# A minibinder interface with a Parafrankia thioesterase superfamily protein

The target was a thioesterase superfamily protein from Parafrankia sp. EUN1f.

Target sequence: MTLVASPIATNPNGAVHGGVVSALIDHAMGTTAMTVMTARAAPVTATLNIDYLAPAVPPLTLRTTVLRHSQALVFMQTHVRSGERLVDVGTGTFVPRADYLLDPTEATDDLPAYYFAPRRFGD

Starting binder sequence: DDDDDDELTVDIIFSLDGGRIKISATLSRKARRFFRARFGDDADDILYFVLVRLIRLLDFLSQ

Co-folded model of the target and the binder:
């Protein structure tokens, strides 16, 4: 079964909807939290606050940094840039869930190849 | 260089190419070192699956 990529919705000026940018930020923070969490823990969003400063016209670079972390939580900030312009700023806290196992063998071969950087498989 | 005092950062680049979603990730040296220490030989596969899950989410949101 093959999934077909859909165009992501932009407004008439080419900007990505704020809710979509919020999903990008949440996921970027989750990925970043994984770098400092213990093995077998999955990051779960506890708080997320986002300031929408300017239209988010792709390409977007989401740079996430860890501000503080402990065994109990990871506190992060994300700056979203459209080119050099800062368009969004987010802060968030993520907590580890030991009952969420990150196991690559649970991913299936039905993942859509062209939704992601498929060159990691087809290079 | 190999300055391990770098901040732990992760960059996600989101772009559209002819209406298709393109996602890539760049980990700082410190972030890559921590990620490999946590996941060992699975590190690249884990990062790949994390990015795939993002693409699936974006596809859902675009419906």
């Amino acid at each position: 079964m093959t999934l077909v990529a859909s165009p992501i919705a932009t407004n008439p000026n080419g900007a990505v909807h704020g809710g979509v940018v919020s999903a990008l930020i949440d996921h970027a923070m989750g990925t970043t939290a994984m770098t400092v969490m213990t093995a077998r823990a999955a990051p779960v969003t506890a708080t997320l606050n986002i300031d929408y400063l300017a239209p988010a016209v792709p390409p977007l670079t989401l740079r996430t940094t860890v501000l503080r972390h402990s065994q109990a939580l990871v506190f992060m900030q994300t700056h979203v840039r459209s080119g050099e312009r800062l368009v969004d700023v987010g802060t968030g806290t993520f907590v580890p869930r030991a009952d969420y196992l990150l196991d690559p063998t649970e991913a299936t071969d039905d993942l859509p190849a062209y939704y992601f950087a498929p060159r990691r498989f087809g290079d | 260089d190999d300055d391990d005092d770098d901040e732990l950062t992760v960059d996600i680049i989101f772009s559209l190419d002819g209406g298709r979603i393109k996602i890539s990730a760049t980990l700082s040296r410190k972030a890559r070192r921590f990620f490999r220490a946590r996941f060992g030989d699975d590190a690249d596969d884990i990062l790949y699956f994390v990015l795939v899950r993002l693409i699936r989410l974006l596809d859902f949101l675009s419906q």

All structures and binding outcomes described here were computed predictions rather than measurements.

## The first helix and first strand

The first design predicted that, should F39M be adopted, the target would be held more weakly. In the binder's first helix, F39 had rested against target M34 and L102. Methionine kept M34 but exchanged L102 for A39, and binder L8 and F34 lost contact with target T35. A rigid aromatic ring may have supported this region better than a flexible chain.

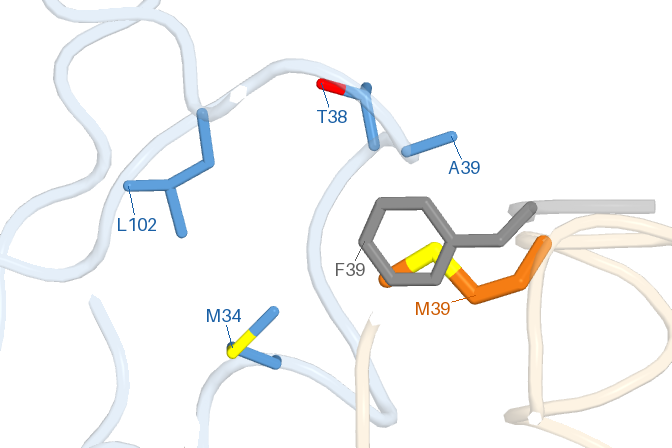
Binder edit F39M beside target M34, A39 and L102, with the old side chain gray, the new one orange and target residues blue. In every panel, a dashed line is a polar contact in that particular model; a bond that most other predictions lack is treated as absent in the text.

R38V and I55L, made together in the starting binder, appeared to impair predicted binding. Binder R38 had hydrogen-bonded to the backbone of target M34, M37 and A41, whereas valine, lacking a polar side chain, simply lay against T38. In the second helix, binder residue 55 traded target F116 for L3. The lost hydrogen bonds were a plausible cost, although the two edits were not separated.

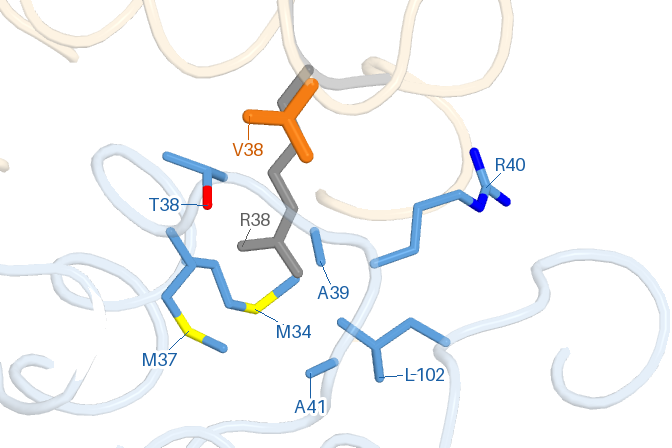
Binder edit R38V near target M34, M37, T38 and A41.

When V10I was introduced, modelled binding improved, and this design became the parent. This residue of the binder's first strand retained its backbone hydrogen bond with target T64 and its contact with T32, while also reaching T31. Isoleucine preserves the β-branching that suits a strand, and its extra carbon probably filled space that valine had left open.

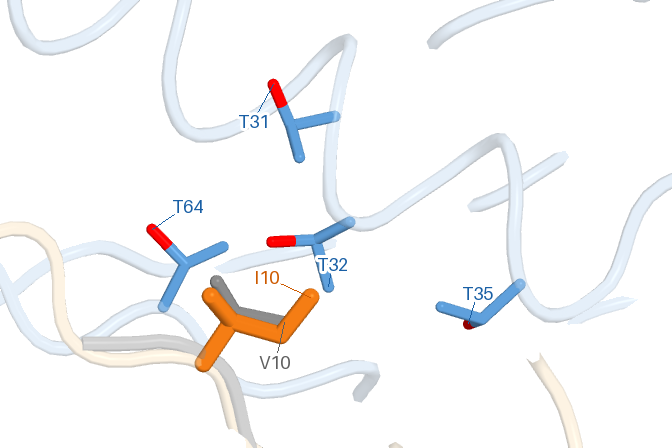
Binder edit V10I among target T31, T32, T35 and T64.

Applied to this parent, R38Q with F49S was predicted to benefit binding, and both edits were carried forward. Binder R38 had by then engaged only target M37; glutamine hydrogen-bonded to the backbone of both T35 and M37 and lay against T35. In the second helix, binder F49 had touched target L111, while serine found no lasting partner. The shorter amide may have suited the target backbone, but neither edit could be credited alone.

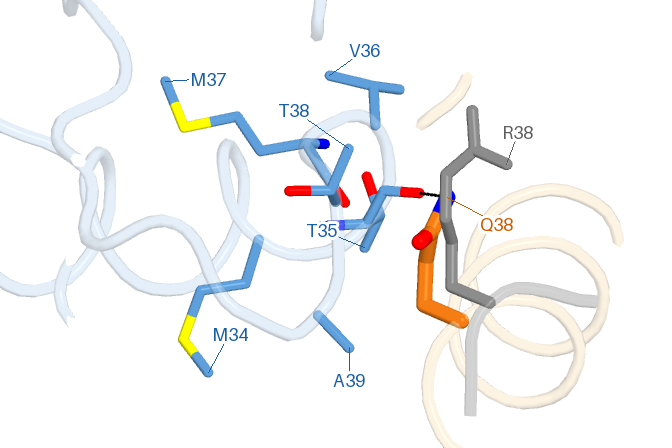
Binder edit R38Q alongside target M34, T35 and M37.

The combination of Q38F and L58H severely hurt predicted binding. No reliable bound arrangement emerged, so the new contacts were unknown. Phenylalanine could not have supplied the side-chain hydrogen bonds of binder Q38, and histidine placed a polar ring where L58, in the second helix, had met the hydrophobic target residues I8 and L24. Either edit could have been responsible.

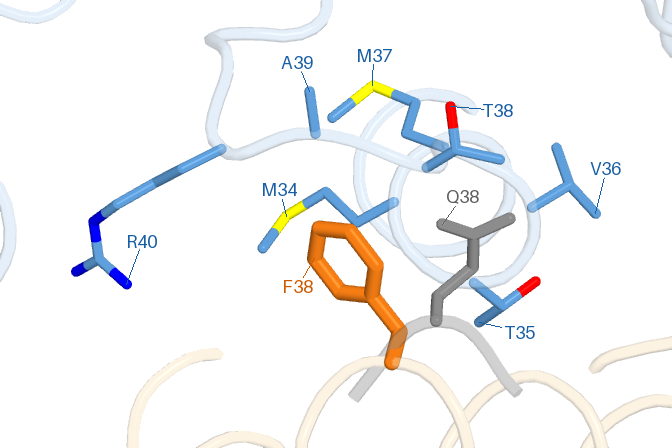
Binder edit Q38F with target M34, T35 and M37.

## The N-terminal loop and the strand and helix contacts

With E7A adopted, the target was expected to be held about as tightly, and the parent was retained. E7, in the binder's N-terminal loop, had leaned on target T65. Alanine made no consistent contact and the binder shifted, suggesting that the glutamate contributed little.

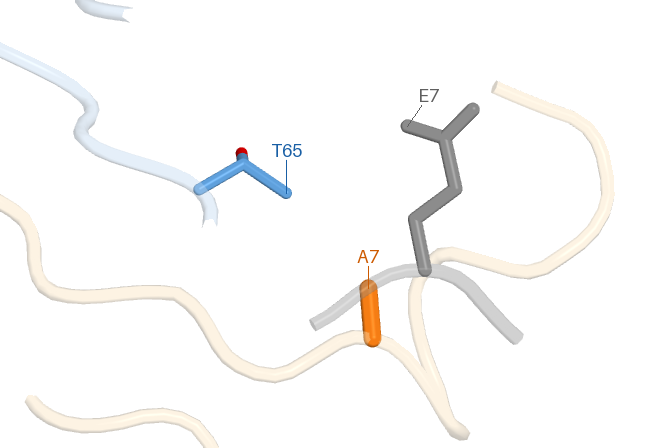
Binder edit E7A next to target T65.

I13V with V50L appeared to have little effect on computed binding, and neither was kept. Binder residue 13, in the first strand, only grazed target L60 and T61 in either form. In the second helix, leucine reproduced valine's contacts with target T31 and M34 and its backbone hydrogen bond to H27. Binder L58 lost contact with target I8 without evident penalty.

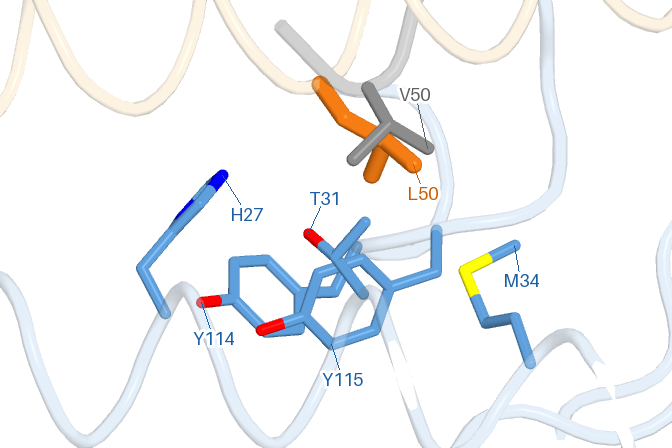
Binder edit V50L near target H27, T31 and M34.

When L16I and F39Q were introduced into the parent, predicted binding weakened. In the first strand, binder L16 had fitted against target I8 and P58, whereas isoleucine merely brushed T10 and P58. Glutamine kept target A39 but replaced the ring's packing against M34 with hydrogen bonds to the backbone of M34 and M37. The binder moved, and its Q38 lost the bond to target M37. New polar contacts seemingly did not repay the packing lost across both positions.

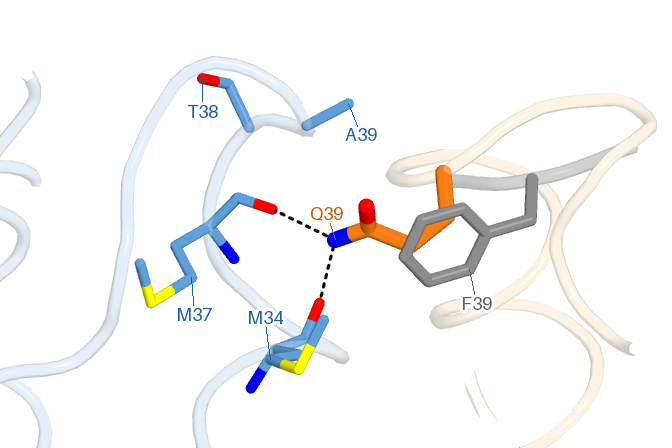
Binder edit F39Q beside target M34, M37 and A39.

Applied to the same parent, I12M with V50L was predicted to be detrimental. At binder position 12, methionine kept the contact with target A28 and the backbone bond with L62, and added packing against H27 and L62, but binder D11 lost target T61. Binder L50 again matched valine's contacts. Because V50L had been tolerated in another pairing, I12M was the likelier cause, perhaps through the loss of β-branching in the strand.

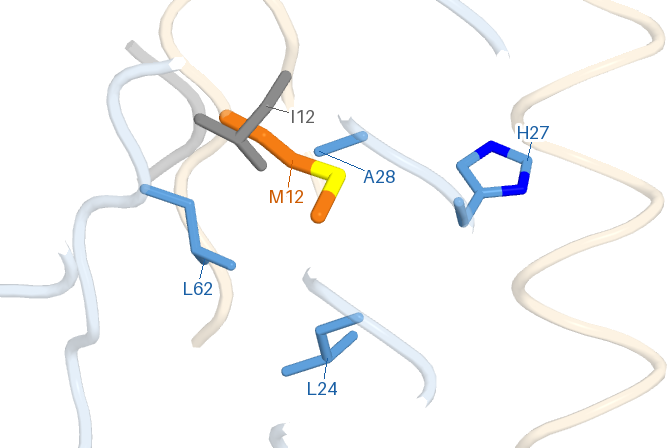
Binder edit I12M among target L24, H27, A28 and L62.

## The second helix

The L47H edit greatly hurt modelled binding. Binder L47 had only skimmed target T31, and histidine had no stable contact. The binder nevertheless shifted, its L8 and Q38 losing their packing against target T35 and its D11 that against T61. The residue's own contacts did not explain so large an effect; leucine may have supported the binder's fold.

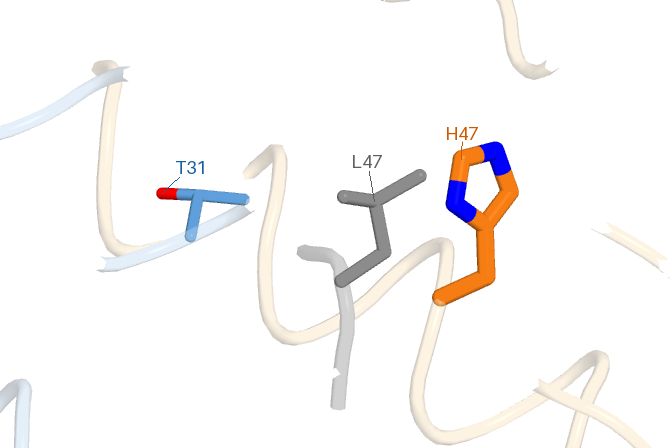
Binder edit L47H opposite target T31.

Were R53Q adopted, the target was predicted to be held about equally tightly, so the parent stood. Arginine and glutamine alike made only glancing contact with target H27 and L111, and the positive charge seemed dispensable.

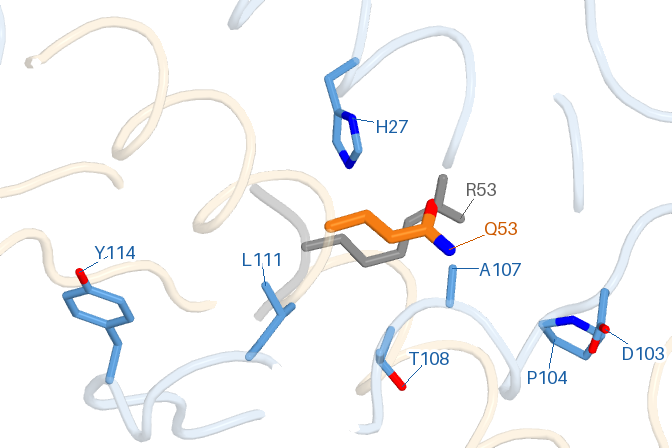
Binder edit R53Q near target H27, L111 and Y114.

## The paired strand and the interface rim

F14R appeared to impair predicted binding profoundly. In the first strand, binder F14 had nestled against target L24, P58 and L60 and formed a backbone hydrogen bond with L60. The arginine design could not be placed on the target with confidence, probably because this nonpolar patch offered nothing to compensate for burying a charge.

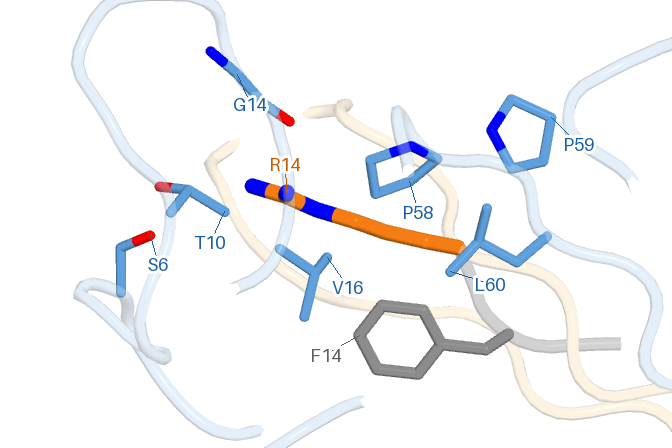
Binder edit F14R, laid onto the parent's pose, with target P58, P59 and L60.

When D11Y and D59G entered the parent together, computed binding weakened. Binder D11 had touched target T61 and formed a salt bridge with R63; tyrosine lay against R63 and hydrogen-bonded to it. In the second helix, binder D59 had lacked a steady partner, and glycine scarcely reached target S6. The binder shifted, and its E7 took up a salt bridge with target R63. Loss of the original charge pair, glycine's poor helix propensity, or both may have been at fault.

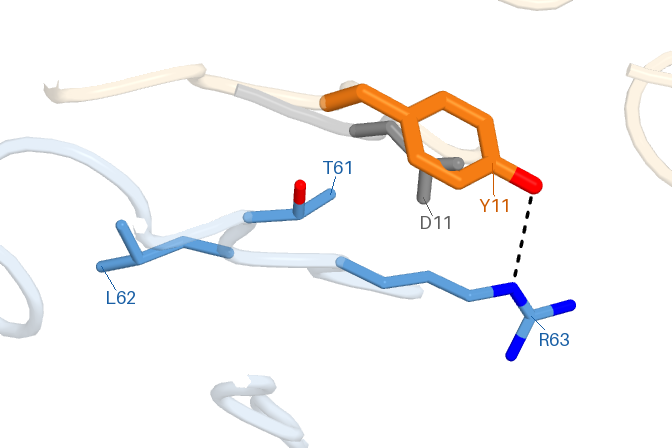
Binder edit D11Y alongside target T61, L62 and R63.

Applied to the parent, E7S was predicted to be neutral and was not retained. Serine made only marginal contact with target T65, where glutamate had rested. As the binder shifted, its T9 replaced packing against target T65 with a hydrogen bond and reached R63, suggesting that this edge allowed alternative arrangements.

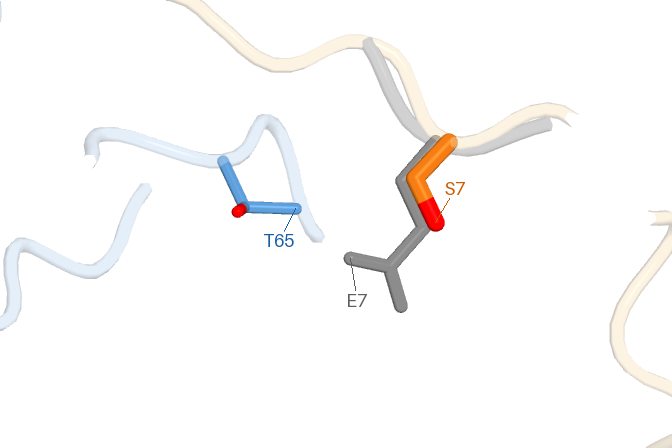
Binder edit E7S next to target T65.

The F34Y edit was essentially neutral for modelled binding, and the parent was kept. Either ring, projecting from the first helix, lay against target T35 and V36, and the added hydroxyl gained no apparent partner.

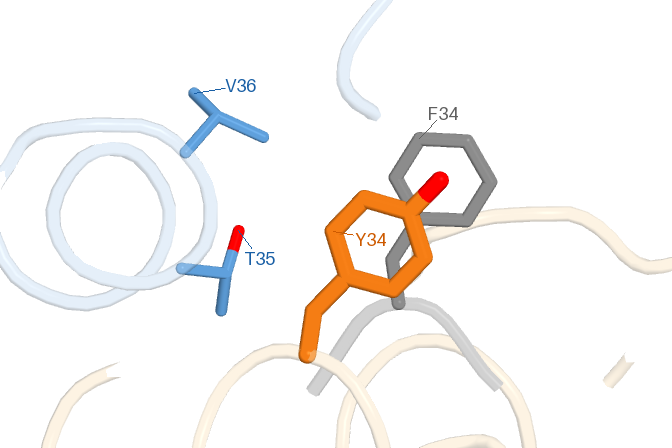
Binder edit F34Y beside target T35 and V36.

With E7Y and T9Y adopted together, the target was expected to be held about as tightly as before, and neither was carried forward. Binder Y7 still touched target T65, while binder residue 9 moved from T65 to R63. Binder L8 lost its contacts with target T35 and V66, including the backbone bond to V66. This end of the strand seemed forgiving, although opposing effects could have cancelled.

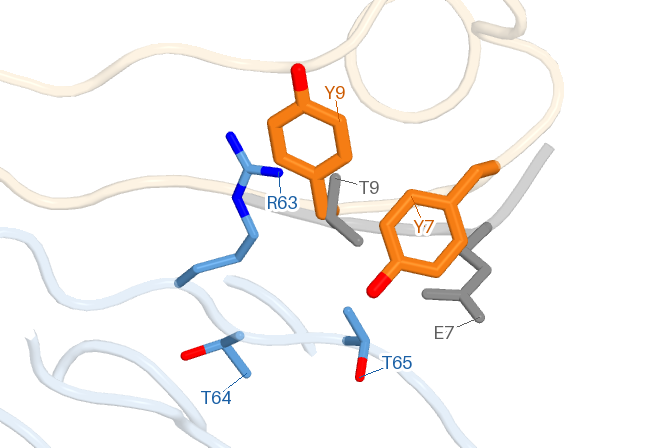
Binder edits E7Y and T9Y along target R63, T64 and T65.

## The interface as a whole

The best design carried V10I, R38Q and F49S. It was predicted to bind better than the starting binder, and its interface was modelled with confidence.

Final binder sequence: DDDDDDELTIDIIFSLDGGRIKISATLSRKARRFFRAQFGDDADDILYSVLVRLIRLLDFLSQ

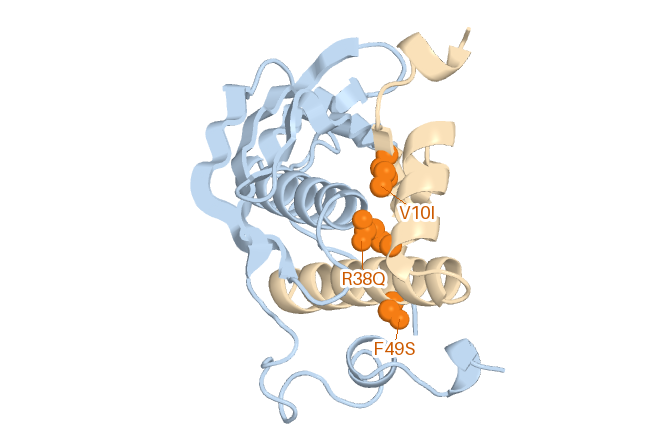
The final complex, with the target pale blue, the binder pale orange and side chains that differ from the start as orange spheres.

The predictions favored a binder strand paired with the backbone of target L60, L62 and T64. Along it, they favored isoleucine at binder position 10, facing target T31 and T32, and phenylalanine at 14, against target L24, P58 and L60. Paired edits gave more tentative support for isoleucine at 12, leucine at 16 and an aspartate at 11 opposite target R63.

In the binder's helices, the favored design had an aromatic ring at 39 against target M34, a hydrogen-bond donor at 38 for the nearby target backbone, and nonpolar side chains at 47, 50, 54 and 58. Binder positions 7, 9, 13, 34 and 53 tolerated the edits tried, without predicted gain. The predictions argued most clearly against a charge at 14 and histidine at 47, and also disfavored removing the ring at 39. Less certainly, they argued against nonpolar side chains at 38 and a polar one at 58.